Shaping a minibinder against a bacterial HxlR-type protein

The target is a bacterial protein with an HxlR-type helix-turn-helix domain, a fold associated with DNA binding. The site spans helices, strands and loops, and mixes exposed hydrophobic side chains with many arginines.

Target sequence: MSRPRAKLTNTFPGCPVESALSFIDGKWKGVILYHLMSEGVLRFNELRRRLPSVTPRMLTRQLRELEEAALLSRTVFPVVPPRVDYALTARGESLKPVIMALKAWGDENVLCDGDSMTLKPLESRSRPELKGA

Starting binder, 92 residues long: SKKKVYSKKEEAAFLKLKKKLLKKSFKLAKQMLEQGGSKWTEEQIVEEIMGQVMENNIDLDDDQNKRVKKGLKKKMKKNKKELDEIAKEADQ

On the target, V80, P81 and P82 form a nonpolar loop. F44, P56, V84 and Y86 offer more surface to lean against, while arginines including R48, R49, R57, R64 and R74 supply positive charge. The binder meets the site mainly with its first two helices and the loop after the second. All structures and binding effects here come from computer modelling, not measurement. Each variant is built on and compared with the working design, meaning the best one so far.

Against the starting design, V5K is predicted to leave binding essentially unchanged. Binder position 5 sits in a loop near the N-terminus, where neither valine nor lysine makes lasting contact with the target. The mutation is not kept.

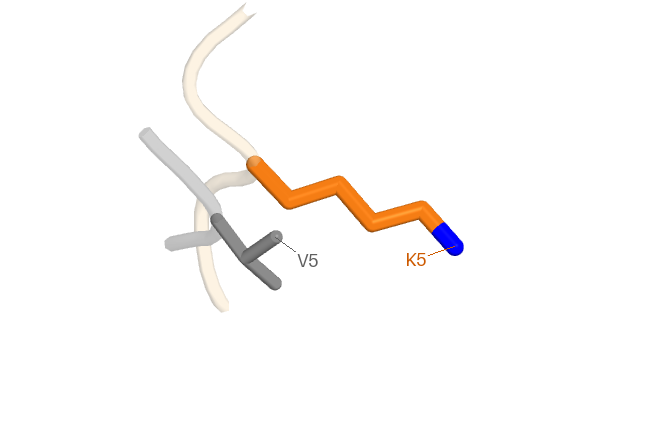
V5K, with no target residue close enough to draw; close-ups show the old side chain in gray, the new in orange and target residues in blue. The close-ups each come from a single predicted structure, whose polar contacts are dashed; the text goes by what most predictions agree on, which may be fewer bonds.

If you make Q35E/Q52V, predicted binding goes down. In the binder's first helix, E35 rests against target V80 just as glutamine does. In the second helix, Q52 hydrogen bonds to the backbone of target P82, whereas the shorter valine only grazes that residue. Losing the bond with little in return is a plausible cause, though the new charge at 35 may contribute. Both glutamines stay.

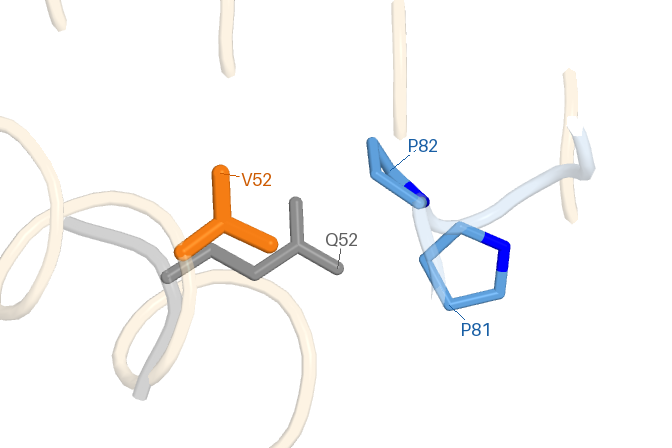
Q52V beside target P81 and P82.

With E47P/E48K, binding is expected to fall sharply. In the binder's second helix, E47 makes a backbone hydrogen bond to target N45 and a salt bridge to R49, while E48 pairs with R43 and touches P81. The variant cannot be placed reliably, so its contacts are unknown. Proline can disrupt a helix and lysine would put positive charge near arginine, so either could be responsible. Neither is kept.

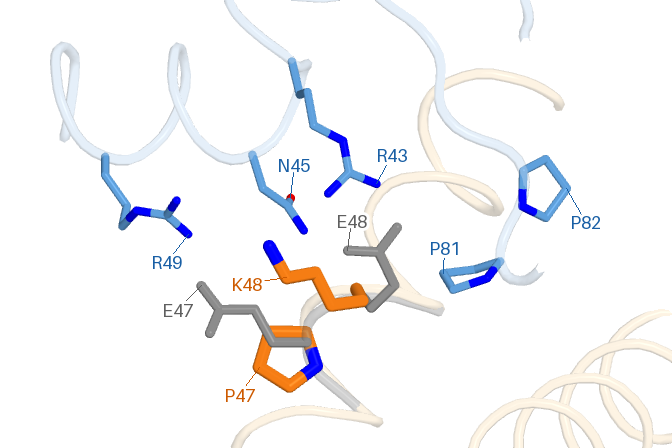
E47P/E48K laid onto the earlier design's pose, with target R43, N45, R49, P81 and P82.

Q52L shifts predicted binding favorably. Leucine gives up the hydrogen bond to target P82 and settles against the proline instead, while binder E55 gains a backbone hydrogen bond to target R64. Leucine reaches farther than valine and suits a helix better, which may be why it can replace the polar contact with a useful hydrophobic one. Q52L enters the working design.

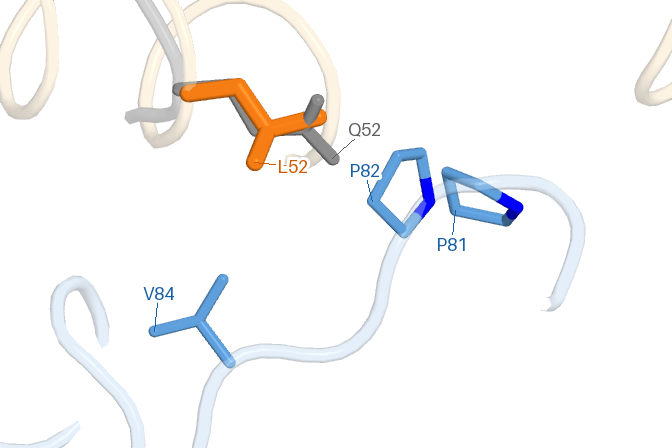
Q52L with target P81, P82 and V84.

With M54Y/E55N, the binder may well hold the target more tightly. Both positions lie in its second helix. Y54 keeps methionine's contacts with target F44, R48 and P56 and adds a backbone hydrogen bond to T60. N55 still touches F44 and bonds to R64 and Y86, but it no longer leans on Y86, and the salt bridge to R74 becomes a hydrogen bond. A broad aromatic ring could suit the surface around F44, although credit cannot be divided between the mutations. Both are carried forward.

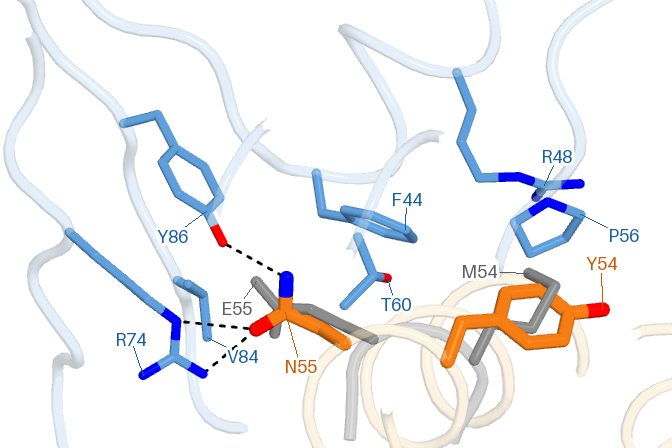
M54Y/E55N among target F44, R48, P56, T60, R74 and Y86.

The Y54I/L60M variant should bind much less tightly than the working design. I54 still touches target F44 and P56 but loses R48 and the backbone bond to T60. Binder loop position 60 only brushes target R57, before and after. Suspicion therefore falls on isoleucine, whose branching near the backbone may fit poorly here. The pair is discarded.

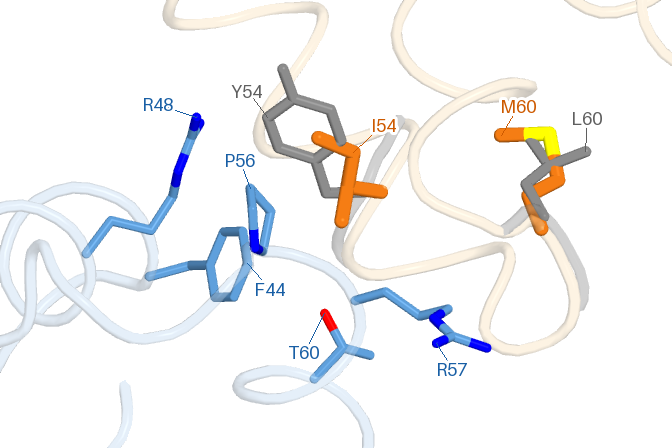
Y54I/L60M with target F44, R48, P56, R57 and T60.

Against the working design, N55E/I58E is predicted to bind about equally well. Glutamate at 55 restores the salt bridge to target R74 and lies against F44, V84 and Y86. In the binder's loop, position 58 trades isoleucine's contacts with target T60, R61 and R64 for a backbone hydrogen bond to R57. Gains and losses may cancel, and the working design stays as it is.

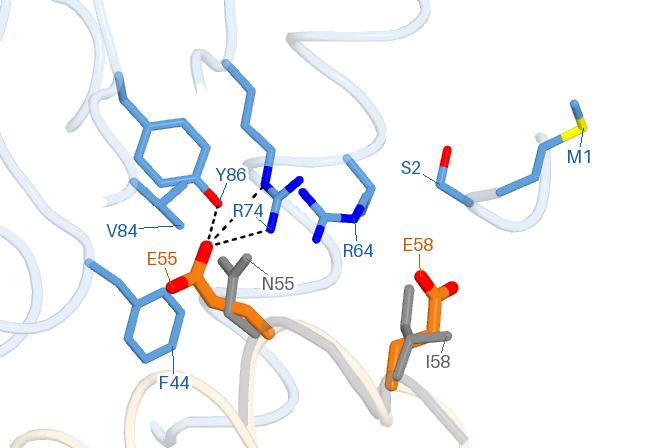
N55E/I58E with target residues including F44, R64, R74, V84 and Y86.

If you make Q35S/I58E, predicted binding stays about where it is. The small serine largely withdraws from target V80, though binder M32 picks up that contact and E48 touches P81. This time E58 rests against target R64 and forms a salt bridge with it, besides the backbone bond to R57. The charge pairing brings no clear net gain in this combination, and neither mutation is adopted.

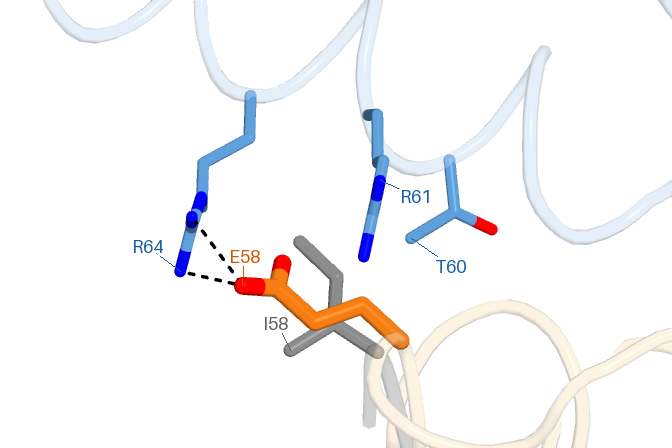
I58E near target T60, R61 and R64.

Once M32F/D61Y is introduced, binding is expected to drop steeply. F32, in the binder's first helix, still touches target P81, and Y61, in its loop, touches R57 as the aspartate does. However, binder L28 and W40 both lose P81, despite new contacts from Q31, N55 and L60. The rigid phenyl ring may crowd its neighbors off the proline, and removing a negative charge beside R57 could also hurt. The variant is set aside.

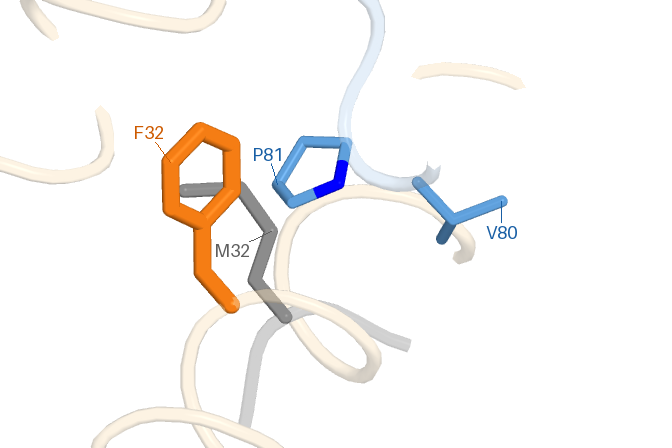
M32F beside target V80 and P81.

N55Q/I58E moves predicted binding upward. Q55 keeps the contact with target F44 and the hydrogen bond to Y86, but drops the bonds to R64 and R74. E58 gives up T60 and R61 and forms a salt bridge while lying against R64. Elsewhere, binder E48 loses target R43 and binder N56 loses its bond to R74, so the contacts do not readily explain the gain. Since the earlier I58E variants come out level, glutamine may be what helps, but it is not tested alone. Both mutations join the working design.

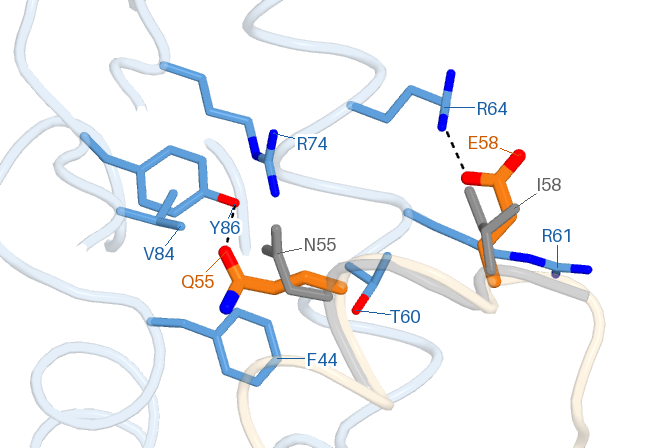
N55Q/I58E with target F44, T60, R61, R64, R74 and Y86.

With L28G/L60I, the binder may well grip the target less firmly. L28 reaches from the first helix to target P81 and P82, and glycine loses both. I60 remains on the fringe of target R57. Binder E48 regains R43 and D62 bonds to the backbone of R57, but these apparently cannot make up for the missing hydrophobic cover or glycine's tendency to loosen a helix. Both leucines stay.

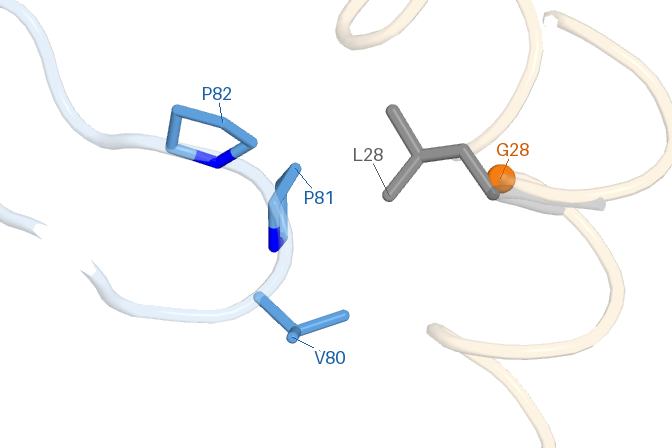
L28G opposite target V80, P81 and P82.

The L28Q/Q55E variant should bind far more weakly than the working design. Q28 only skims target P82, and binder W40 also loses P81. E55 makes the same extensive contacts as in N55E/I58E, including the R74 salt bridge, and binder E48 pairs with R43. The likelier culprit is polar glutamine weakening the cluster around the prolines, though reversing the change at 55 may add to the cost. Neither mutation is retained.

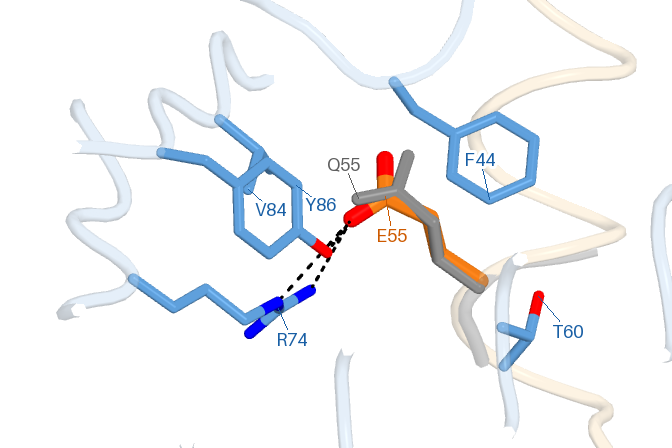
Q55E with target F44, T60, R74, V84 and Y86.

Y54Q/D59S is predicted to leave the binder about as good as the working design. Q54 loses target R48 but keeps F44, P56 and the backbone bond to T60. Binder loop position 59 stays at the edge of target R57, while binder N56 gains a bond to R74 and E58 touches R61. Neither an aromatic ring at 54 nor its R48 contact seems essential, then, at least in this pairing. The working design is unchanged.

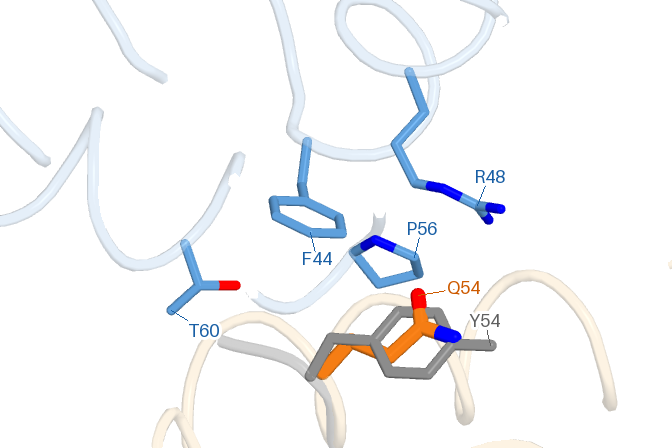
Y54Q with target F44, R48, P56 and T60.

If you make Q31L/D61G, modelled binding holds roughly steady. Position 31, in the binder's first helix, only grazes target V80 with either side chain, and loop position 61 is now just as marginal to R57. Added hydrophobicity probably does little where it hardly reaches the target. These mutations are not carried forward.

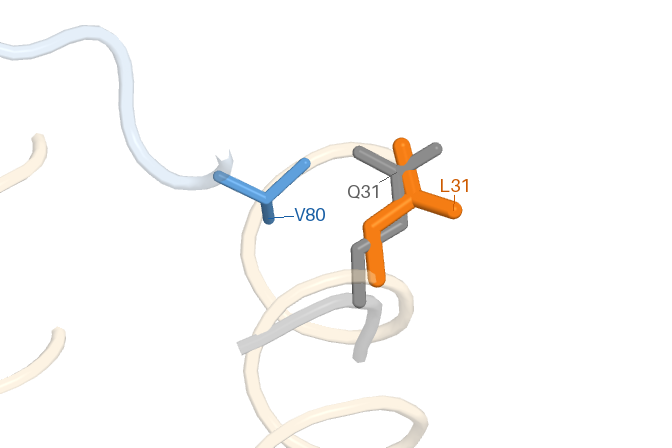
Q31L near target V80.

With Y54M/D62Y, binding is expected to decrease greatly. M54 preserves all of tyrosine's contacts, and binder E48 and N56 regain target R43 and R74. At the start of the binder's third helix, however, D62 rests against target T55, and tyrosine there finds no stable partner. That points toward D62Y, which also removes negative charge near a basic surface, although a cost from methionine cannot be excluded. Y54 and D62 remain.

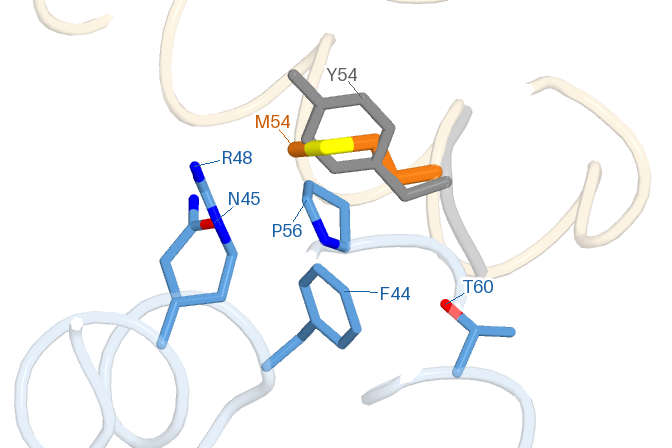
Y54M with target F44, N45, R48, P56 and T60.

E58D/D59W leaves predicted binding about where it is. The shorter D58 keeps the salt bridge to target R64, touches T60 and R61, and makes a backbone hydrogen bond to R57. Despite its bulk, W59 hardly meets R57. The binder's loop seems to accept either acid at 58 and quite different side chains at 59. Neither change is taken up.

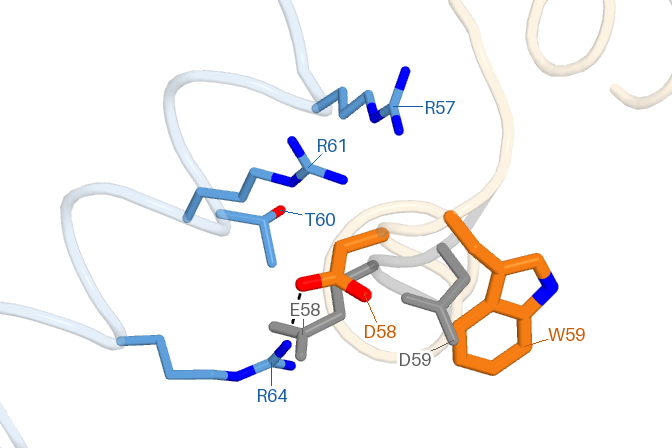
E58D/D59W with target R57, T60, R61 and R64.

With N56P, the binder may well bind much more weakly. N56 has only a glancing contact with target R74, proline has none that persists, and binder Q55 picks up a hydrogen bond to R74. Such small contact changes do not account for the drop. More likely, proline, with its constrained backbone and missing amide hydrogen, distorts the end of the second helix. N56 stays.

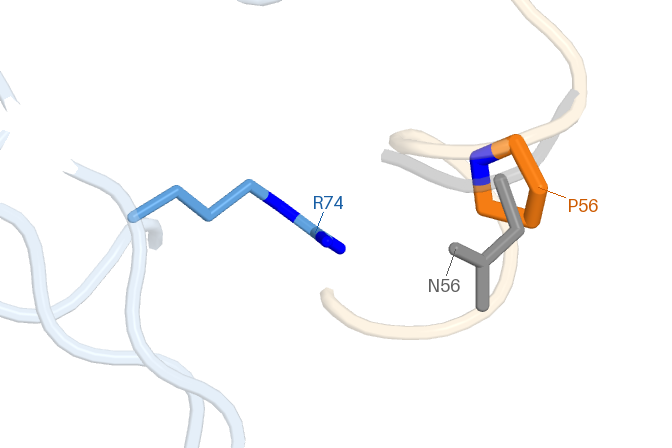
N56P near target R74.

The Y54G variant should bind far less tightly than the working design. Glycine loses target F44, R48 and P56 and only brushes T60, with binder E48 regaining R43. Because this mutation stands alone, it shows directly that the prediction depends on position 54, probably for both surface coverage and helix stability. Tyrosine is retained.

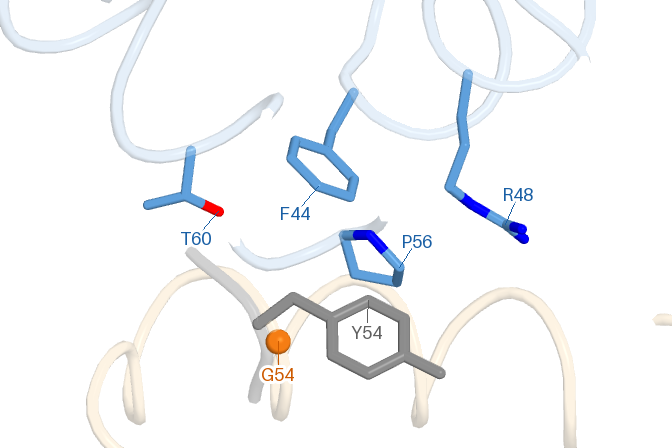
Y54G opposite target F44, R48, P56 and T60.

Against the working design, Q55R is predicted to make a much poorer binder. Arginine touches target F44 and V84 but loses the hydrogen bond to Y86, while binder E47 gains contact with N45. It also brings a long, positive side chain near target R74, which probably suits this spot far worse than the amides and glutamate do. Q55 stays.

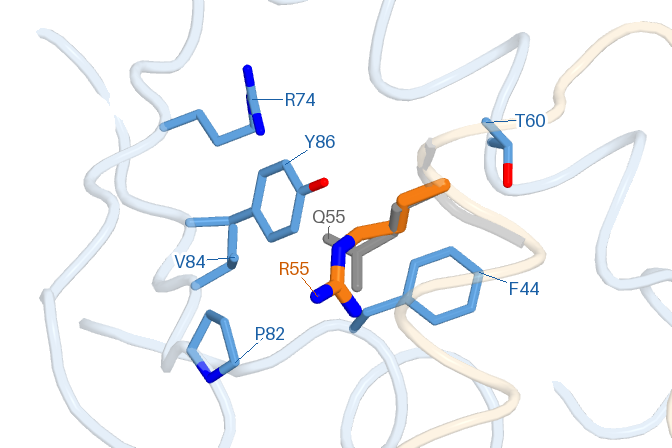
Q55R with target F44, T60, R74, P82, V84 and Y86.

The best design overall is the one reached with N55Q/I58E. It differs from the start by Q52L/M54Y/E55Q/I58E, is predicted to bind far better, and has a confidently modelled interface.

Final binder: SKKKVYSKKEEAAFLKLKKKLLKKSFKLAKQMLEQGGSKWTEEQIVEEIMGLVYQNNEDLDDDQNKRVKKGLKKKMKKNKKELDEIAKEADQ

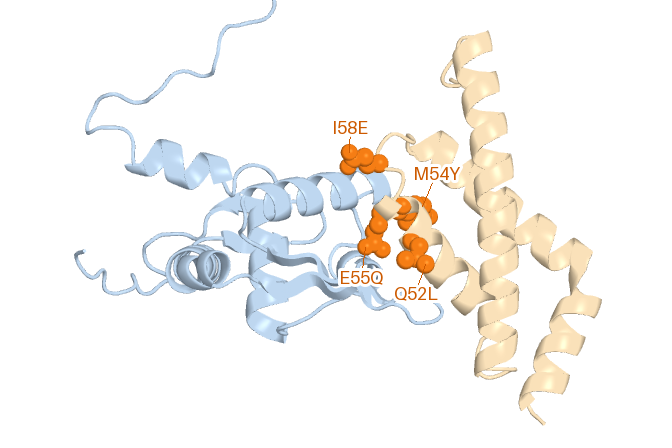
The final complex, with the target in pale blue, the binder in pale orange and side chains that differ from the start as orange spheres.

The predictions favor a binder that wraps the target's V80, P81 and P82 loop in mostly hydrophobic side chains. Binder L28, M32, W40 and L52 cover the prolines, with Q35 against V80. Leucine at 52 has the clearest support, and variants with glycine or glutamine at 28, phenylalanine at 32 or valine at 52 all fare worse, though each carries a second mutation.

Around target F44, the predictions favor a substantial side chain at binder 54 that also reaches P56 and leaves the backbone bond to T60 intact. Tyrosine serves and glutamine appears tolerated, while glycine and probably isoleucine are best avoided. At 55, the preferred design has a neutral glutamine bonded to target Y86, and arginine is strongly disfavored.

Along the basic rim, the favored arrangement has binder E47 paired with target R49, an acid at 58 facing R64, and D62 against T55. Binder positions 5, 31 and 59 look permissive. The predictions argue against proline in the second helix and against positive charge aimed at the target's arginines, and they give no reason to add a salt bridge at the expense of hydrophobic fit.